# A minibinder on an ACT domain-containing protein

The starting design is a 64-residue minibinder that pairs its third strand with a strand of its target, an ACT domain-containing protein from a Euryarchaeota archaeon.

Target sequence: MSLLRGVVSLKQFEIFIKNRPGELARVAEALAANGINIVAIASERTRKPMIKIVTNDEQSTQSALSNGKFKFEEHELIVLELSDSPGELVKIARKLANRGLNVESIHILGRQDEYTRIGIVVDNIEKAKDALRL

Starting binder: GPDYDAWSAQVYSRSVGEFAVYVFEADGRLTDAQVDAGIRLYERLARENPDKNVSLEFRRRPPQ

This is the structural model for those sequences.
């Protein structure tokens, strides 16, 4: 079962960092100092070091990153709650592919009972919402 | 398993959770079959690591 719930404020933050030790810790400390939990983290992009994160408080994250003088971008997530049956996410990816959409990132945002909450970054969020009837 | 480097990061937070990041990388544009393979890998890794918050990134190397 796929369902978009409470999605309006969930975003992936892409934080541009210098290619040196301690940059990830500096980001994590700025968020922790503001009581912000990181829910998902992802790898750096090609040619430009960055950290991708999903947090539990997007407005506070924006403020903390701005106050910390980080450069960042935001991308909206498609949030789904899927059963743990194999192949459920493949079905979603096929619907997106049939509309010419690319999945860029997939994050586990939480696990509860028999369901997993998944965040997906796609190249066109509005078209993806239409494809998934969200 | 898949033939590419896996990258994991641990971030200090107030929770006990661990993060695992895997990269599925291909030359140029990913085909539908390659995306399906990456997602099935993700599903397996998520099942095999129930105590981790697993992420998958699709990375496209520029063609030459």
């Amino acid at each position: 079962m796929s369902l978009l719930r409470g999605v309006v404020s969930l975003k992936q933050f892409e934080i541009f960092i210098k290619n040196r030790p301690g940059e990830l810790a500096r980001v994590a400390e700025a968020l922790a100092a503001n009581g912000i939990n990181i829910v998902a983290i992802a790898s750096e992009r090609t040619r430009k070091p960055m950290i991708k994160i999903v947090t539990n408080d997007e407005q506070s994250t924006q403020s903390a990153l701005s106050n910390g003088k980080f450069k960042f971008e935001e991308h909206e997530l498609i949030v789904l709650e899927l059963s743990d049956s194999p192949g459920e996410l493949v079905k979603i990816a096929r619907k997106l592919a049939n509309r010419g959409l690319n999945v860029e990132s997939i994050h586990i945002l939480g696990r509860q009972d028999e369901y997993t909450r998944i965040g997906i970054v796609v190249d066109n969020i509005e078209k993806a919402k239409d494809a998934l009837r969200l | 398993g898949p033939d590419y480097d896996a990258w994991s990061a641990q971030v200090y937070s107030r929770s006990v959770g661990e993060f695992a990041v895997y990269v599925f990388e291909a030359d140029g544009r990913l085909t539908d079959a390659q995306v399906d393979a990456g997602i099935r890998l993700y599903e397996r890794l998520a099942r095999e690591n129930p105590d981790k918050n697993v992420s998958l990134e699709f990375r496209r190397r520029p063609p030459q």

Binder Val54, Leu56 and Phe58 form backbone hydrogen bonds with target Ile108, Ile106 and Glu104. The binder's helix rests against target Leu89, Val90 and Arg94, while its second strand covers the target from Ile38 to Ser43.

All structures and outcomes here are computed predictions, not measurements. Each mutant is made from the template, the best design so far, and compared with it.

## The binder's strands and loop

Q: What does Pro50Tyr do in the loop after the binder's helix?

A: The mutant ranks lower. Pro50 only grazes target Arg111, yet with tyrosine the binder cannot be placed reliably. Proline's rigidity may help shape this loop.

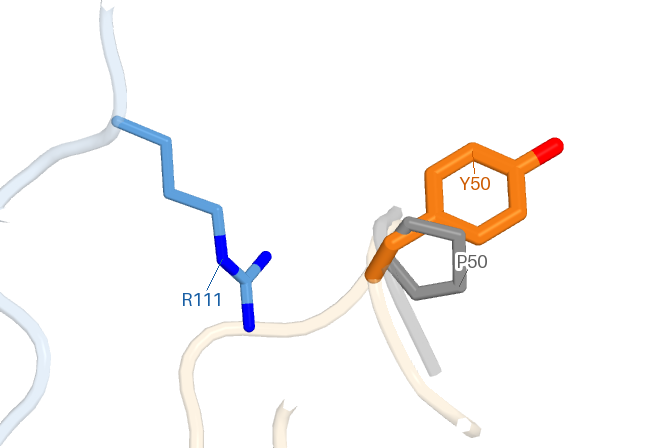
Pro50Tyr near target Arg111, with the old side chain gray, the new one orange and the target blue. The close-ups each come from a single predicted structure, whose polar contacts are dashed; the text follows the consensus of the predictions, so the two can differ.

Q: How does Val54Thr fare on the third strand?

A: It ranks about level and is not kept. Threonine preserves the backbone pairing with target Ile108 but loses valine's packing against it. Elsewhere, hydrogen bonds to target Arg111 and Ile41 disappear, while binder Arg59 gains a salt bridge with target Glu44, perhaps compensating.

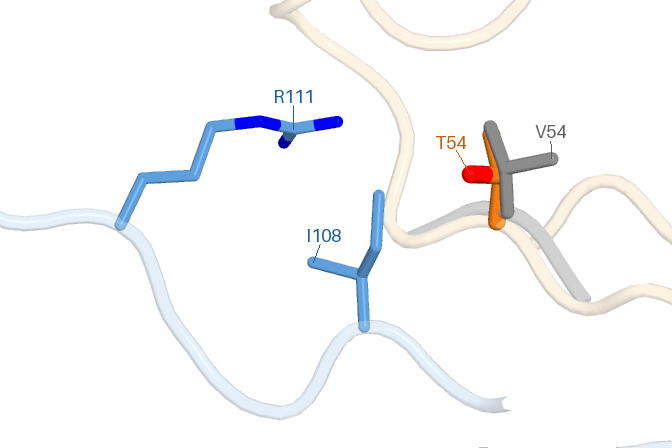
Val54Thr beside target Ile108 and Arg111.

Q: What about Asp5Glu on the first strand?

A: It is predicted to be harmless, without any gain, so the template stands. The side chain lengthens and keeps its charge, but neither version steadily touches the target.

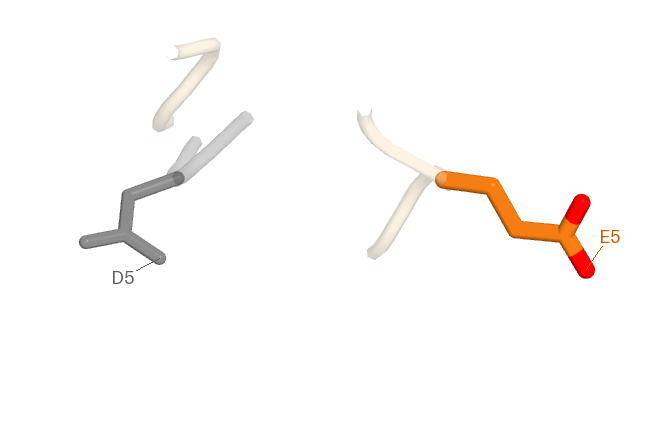
Asp5Glu, with the old binder overlaid on the new pose and no target residue nearby.

Q: What happens with Tyr12Phe, further along that strand?

A: The ranking is essentially unchanged, and tyrosine stays. Neither ring makes lasting contact with the target in this pose, so removing the hydroxyl probably costs little.

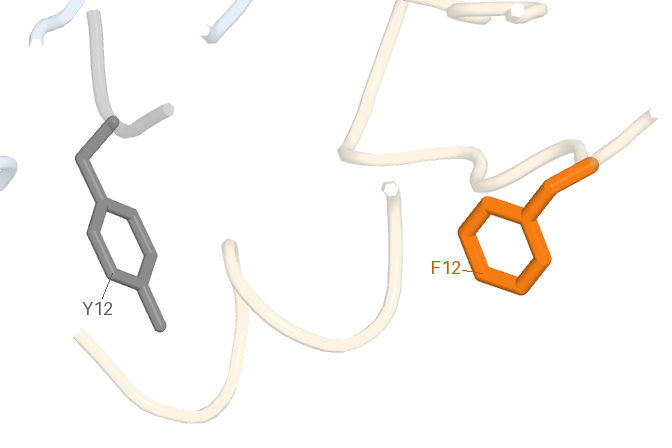
Tyr12Phe, with the old binder overlaid on the new pose and no target residue in range.

Q: How does Arg59Tyr affect the far end of the third strand?

A: The mutant is a comparable predicted binder and is set aside. Arginine hydrogen-bonds to target Ser43 and the backbone of Glu44; tyrosine instead lies against target Arg45. Binder Arg60 also gains a hydrogen bond to the backbone of target Val103, and the trade appears even.

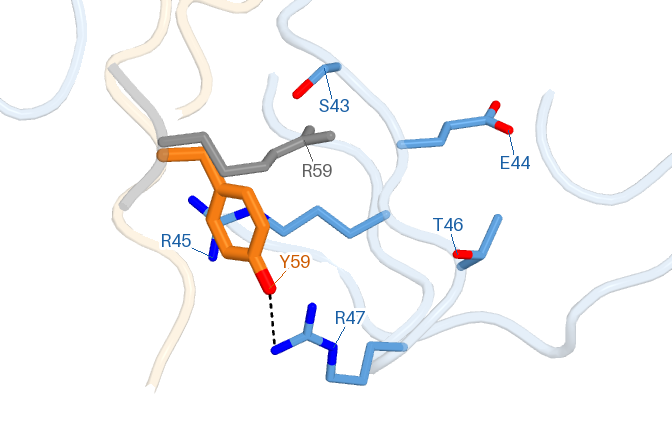
Arg59Tyr alongside target Ser43 through Arg47.

## The helix end and adjoining loop

Q: What comes of Arg47Leu in the binder's helix?

A: It is about equal by the score and is not adopted. Arginine brushes target Pro86, and leucine brushes target Asp84, suggesting a peripheral position.

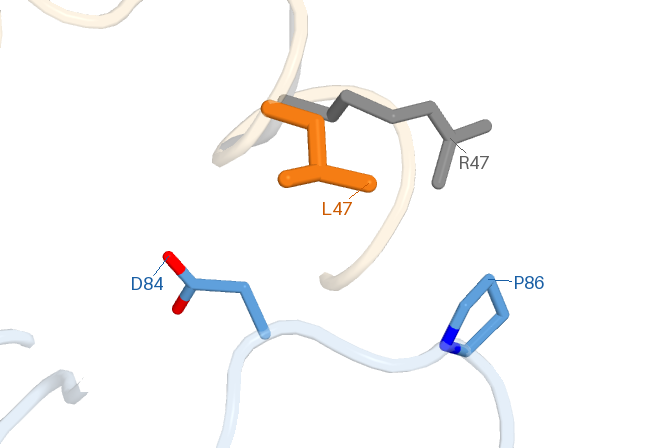
Arg47Leu near target Asp84 and Pro86.

Q: And Lys52Gln in the binder's loop?

A: It is predicted to be neutral, leaving the template as it is. This position hydrogen-bonds to target Arg111 through its backbone, which glutamine also does. Binder Arg59 gains a salt bridge with target Glu44, while binder Asn53 loses its hydrogen bond to target Val39.

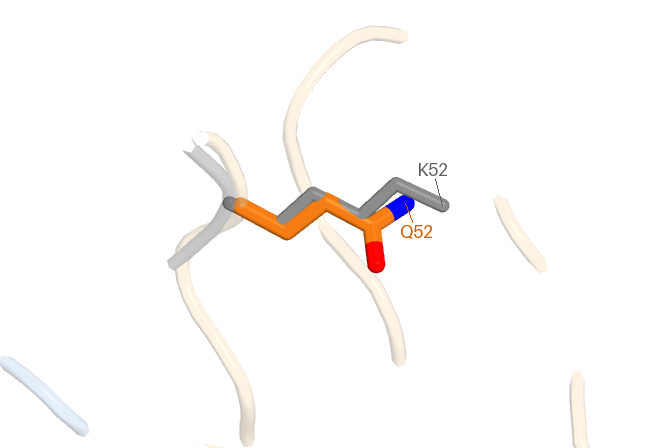
Lys52Gln, with no target residue close enough to draw.

Q: What does Glu43Arg do on the helix?

A: It gives a poorer predicted binder. Glutamate hydrogen-bonds to the backbone of target Gly87 and Leu89, whereas the mutant has no dependable pose. A carboxylate can accept hydrogen bonds from backbone amides and arginine's side chain cannot, which may explain the drop.

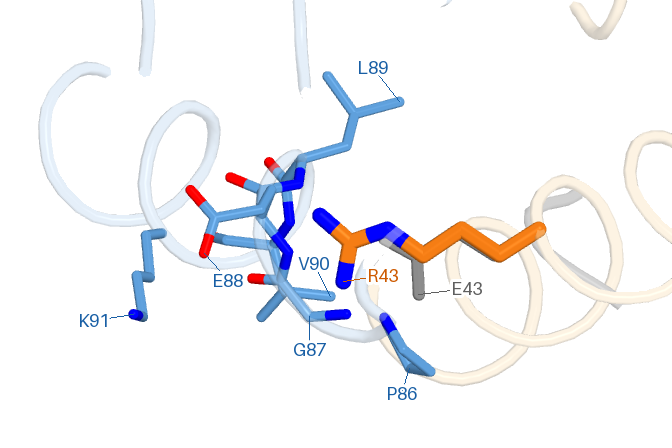
Glu43Arg overlaid on the template's pose, beside target Pro86 through Lys91.

## The pairing strand and helix face

Q: How does Asn53Leu fare at the start of the third strand?

A: It ranks higher and becomes the template. Asparagine's hydrogen bond to the backbone of target Val39 gives way to leucine packing against target Ile38, Val39, Ala40 and Ile41, a hydrophobic stretch that plausibly prefers a nonpolar partner. The binder also shifts: its Phe19 leaves much of that stretch, its Gln10 reaches target Ala42 and Ser43, and its Tyr12 meets target Ile41.

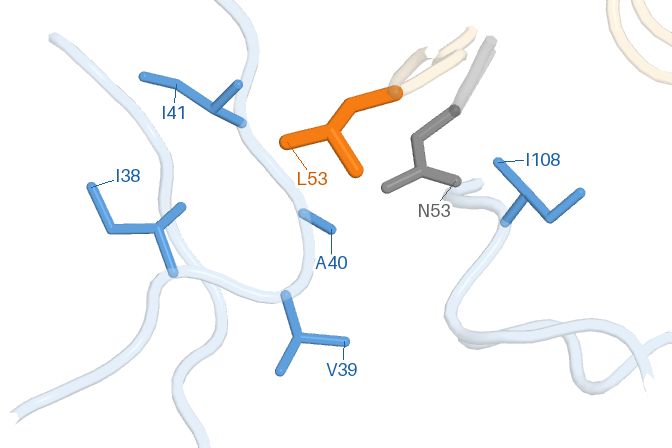
Asn53Leu with target Ile38 through Ile41 and Ile108.

Q: What follows from Leu56Asn in the middle of that strand?

A: The mutant is far inferior by the score. Leucine both pairs with the backbone of target Ile106 and packs against it; with asparagine, no convincing placement emerges. A polar amide is probably costly to bury here.

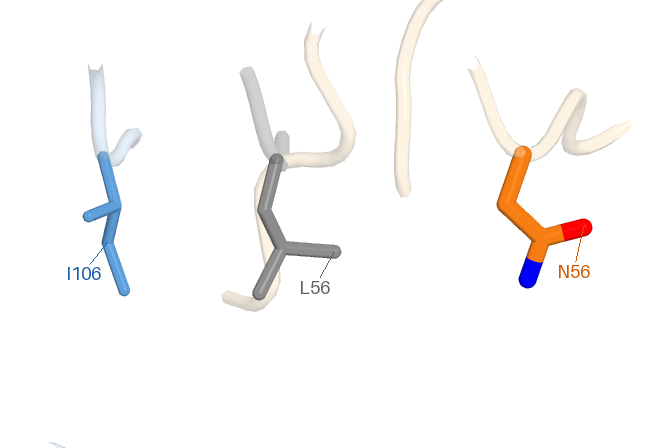
Leu56Asn overlaid on the template's pose, next to target Ile106.

Q: What is the effect of Tyr42Leu on the helix?

A: It is predicted to be very harmful. Tyrosine nestles against target Leu89, Ile106 and Ile108 and hydrogen-bonds to the Ile108 backbone. With leucine the pose becomes uncertain, possibly because it lacks both tyrosine's reach and its hydroxyl.

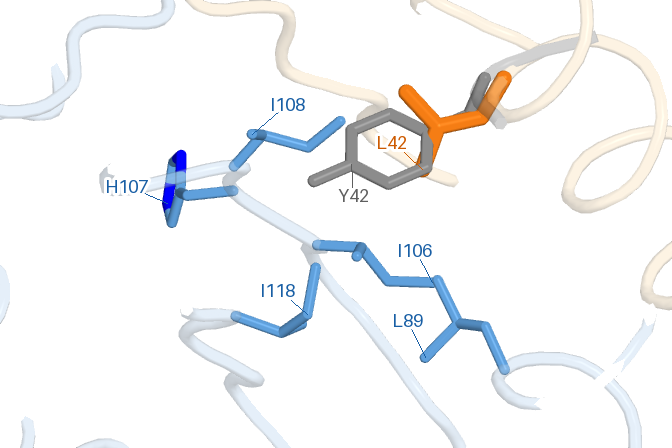
Tyr42Leu among target Leu89, Ile106, His107, Ile108 and Ile118.

Q: How about Arg40Tyr, also on the helix?

A: This mutant is a far better predicted binder and becomes the template. Arg40 touches target Val90 in the starting design but has no steady contact once Asn53Leu is in place. Tyrosine restores that packing, and its ring likely suits the nonpolar valine better than a flexible, charged chain does.

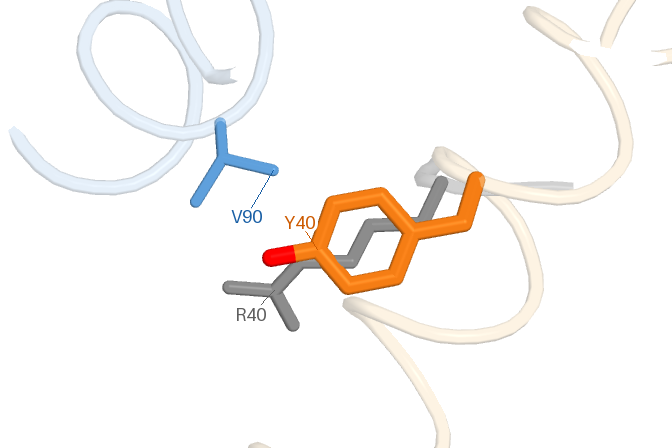
Arg40Tyr beside target Val90.

## Across the binder's sheet and helix

Q: What does Ser8Ala do on the first strand?

A: It ranks far lower. Ser8 has no persistent target contact, yet the alanine mutant cannot be positioned with confidence. The contacts do not explain this.

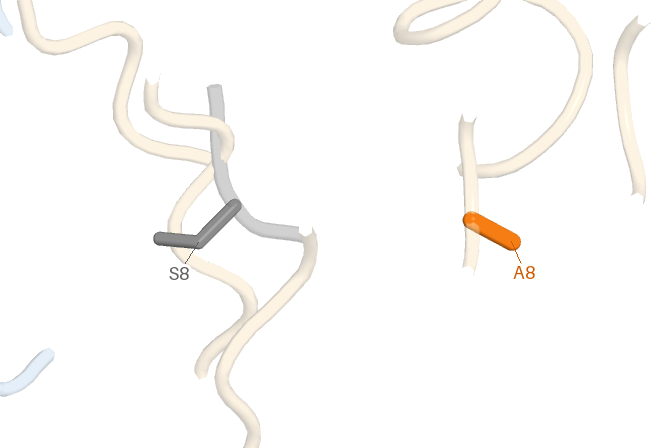
Ser8Ala overlaid on the template's pose, with no target residue nearby.

Q: How does the helix edit Tyr42Phe fare?

A: The result is a much poorer predicted binder. Phenylalanine still meets target Leu89, Ile106 and Ile108, but the pose moves: binder Phe19 returns to target Ile38 through Ala40, while binder Pro2, Tyr4 and Gln10 lose contacts. The hydroxyl may help set the pose, although its earlier hydrogen bond is not seen in this template.

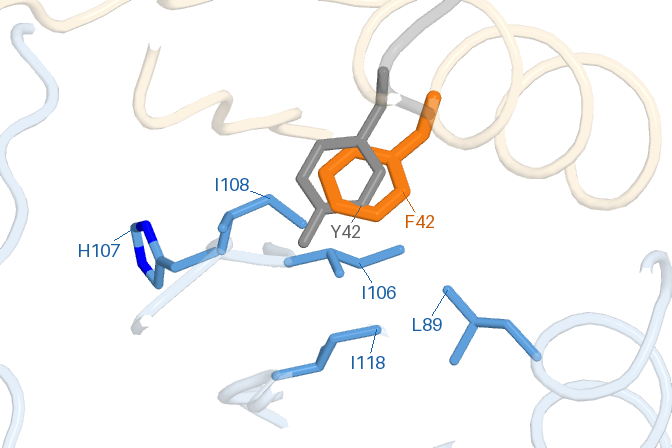
Tyr42Phe among target Leu89, Ile106, His107, Ile108 and Ile118.

Q: What comes of Glu57Leu on the third strand?

A: The edit is predicted to be helpful and joins the template. Glutamate's salt bridge with target Lys52 and hydrogen bond to target Ser105 are lost, but leucine keeps the packing on target Ala42 and Ser105 and adds Glu44. Removing a negative charge near that acidic residue may help. Binder Asp3 also gains a backbone hydrogen bond to target Asn102, and binder Arg59 meets target Thr46, while binder Tyr12 leaves target Leu24.

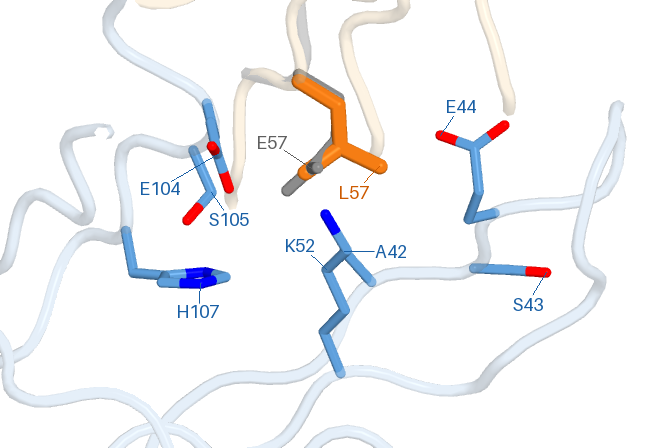
Glu57Leu with target residues including Ala42, Glu44, Lys52 and Ser105.

Q: What does Tyr42Leu do in this template?

A: By the score, it is far inferior. Leucine touches target Ile106 and Ile108 but no longer reaches Leu89. The binder shifts, gaining contacts through its Arg14, Val16 and Phe19 while losing others through Pro2, Asp3 and Tyr4. Together with the phenylalanine result, this suggests that hydrophobicity alone is not enough here.

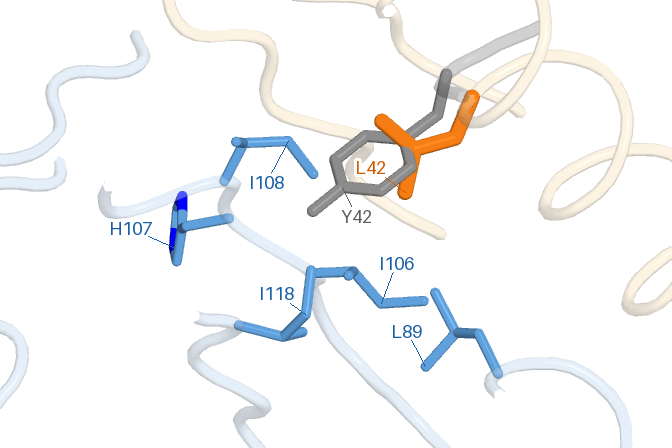
Tyr42Leu with target Leu89, Ile106, His107, Ile108 and Ile118.

## The whole interface

The best design carries Arg40Tyr/Asn53Leu/Glu57Leu. It ranks far higher than the starting design, and its interface is predicted with confidence.

Final binder: GPDYDAWSAQVYSRSVGEFAVYVFEADGRLTDAQVDAGIYLYERLARENPDKLVSLLFRRRPPQ

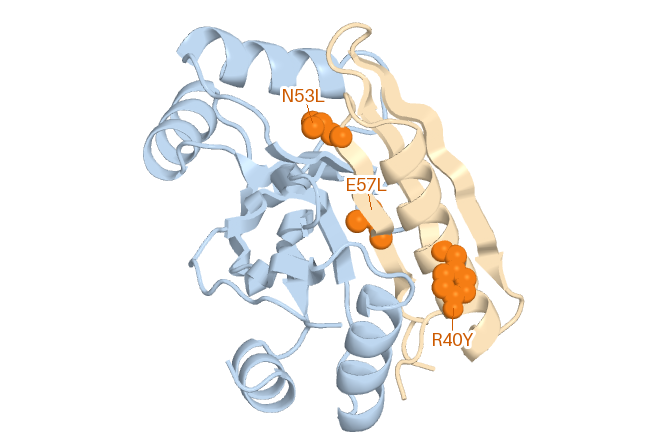
The final complex, with the target pale blue, the binder pale orange and the Arg40Tyr/Asn53Leu/Glu57Leu side chains as orange spheres.

The predictions favor a binder strand that pairs with target Glu104, Ile106 and Ile108 and carries nonpolar side chains: Leu53 against target Val39 through Ile41, Leu56 against target Ile106, and Leu57 against target Ala42, Glu44 and Ser105. On the binder's helix, they favor Tyr40 over target Val90 and specifically tyrosine at position 42, against target Leu89, Ile106 and Ile108. Binder Ile39 adds packing and Asp36 forms a salt bridge with target Arg94, though neither is tested by an edit.

The predictions argue against a polar amide at binder position 56, leucine or phenylalanine at 42 and, at least in the starting pose, a charge reversal at 43. They also favor keeping binder Ser8 and Pro50, where the replacements tried rank lower even though these side chains have little or no contact with the target.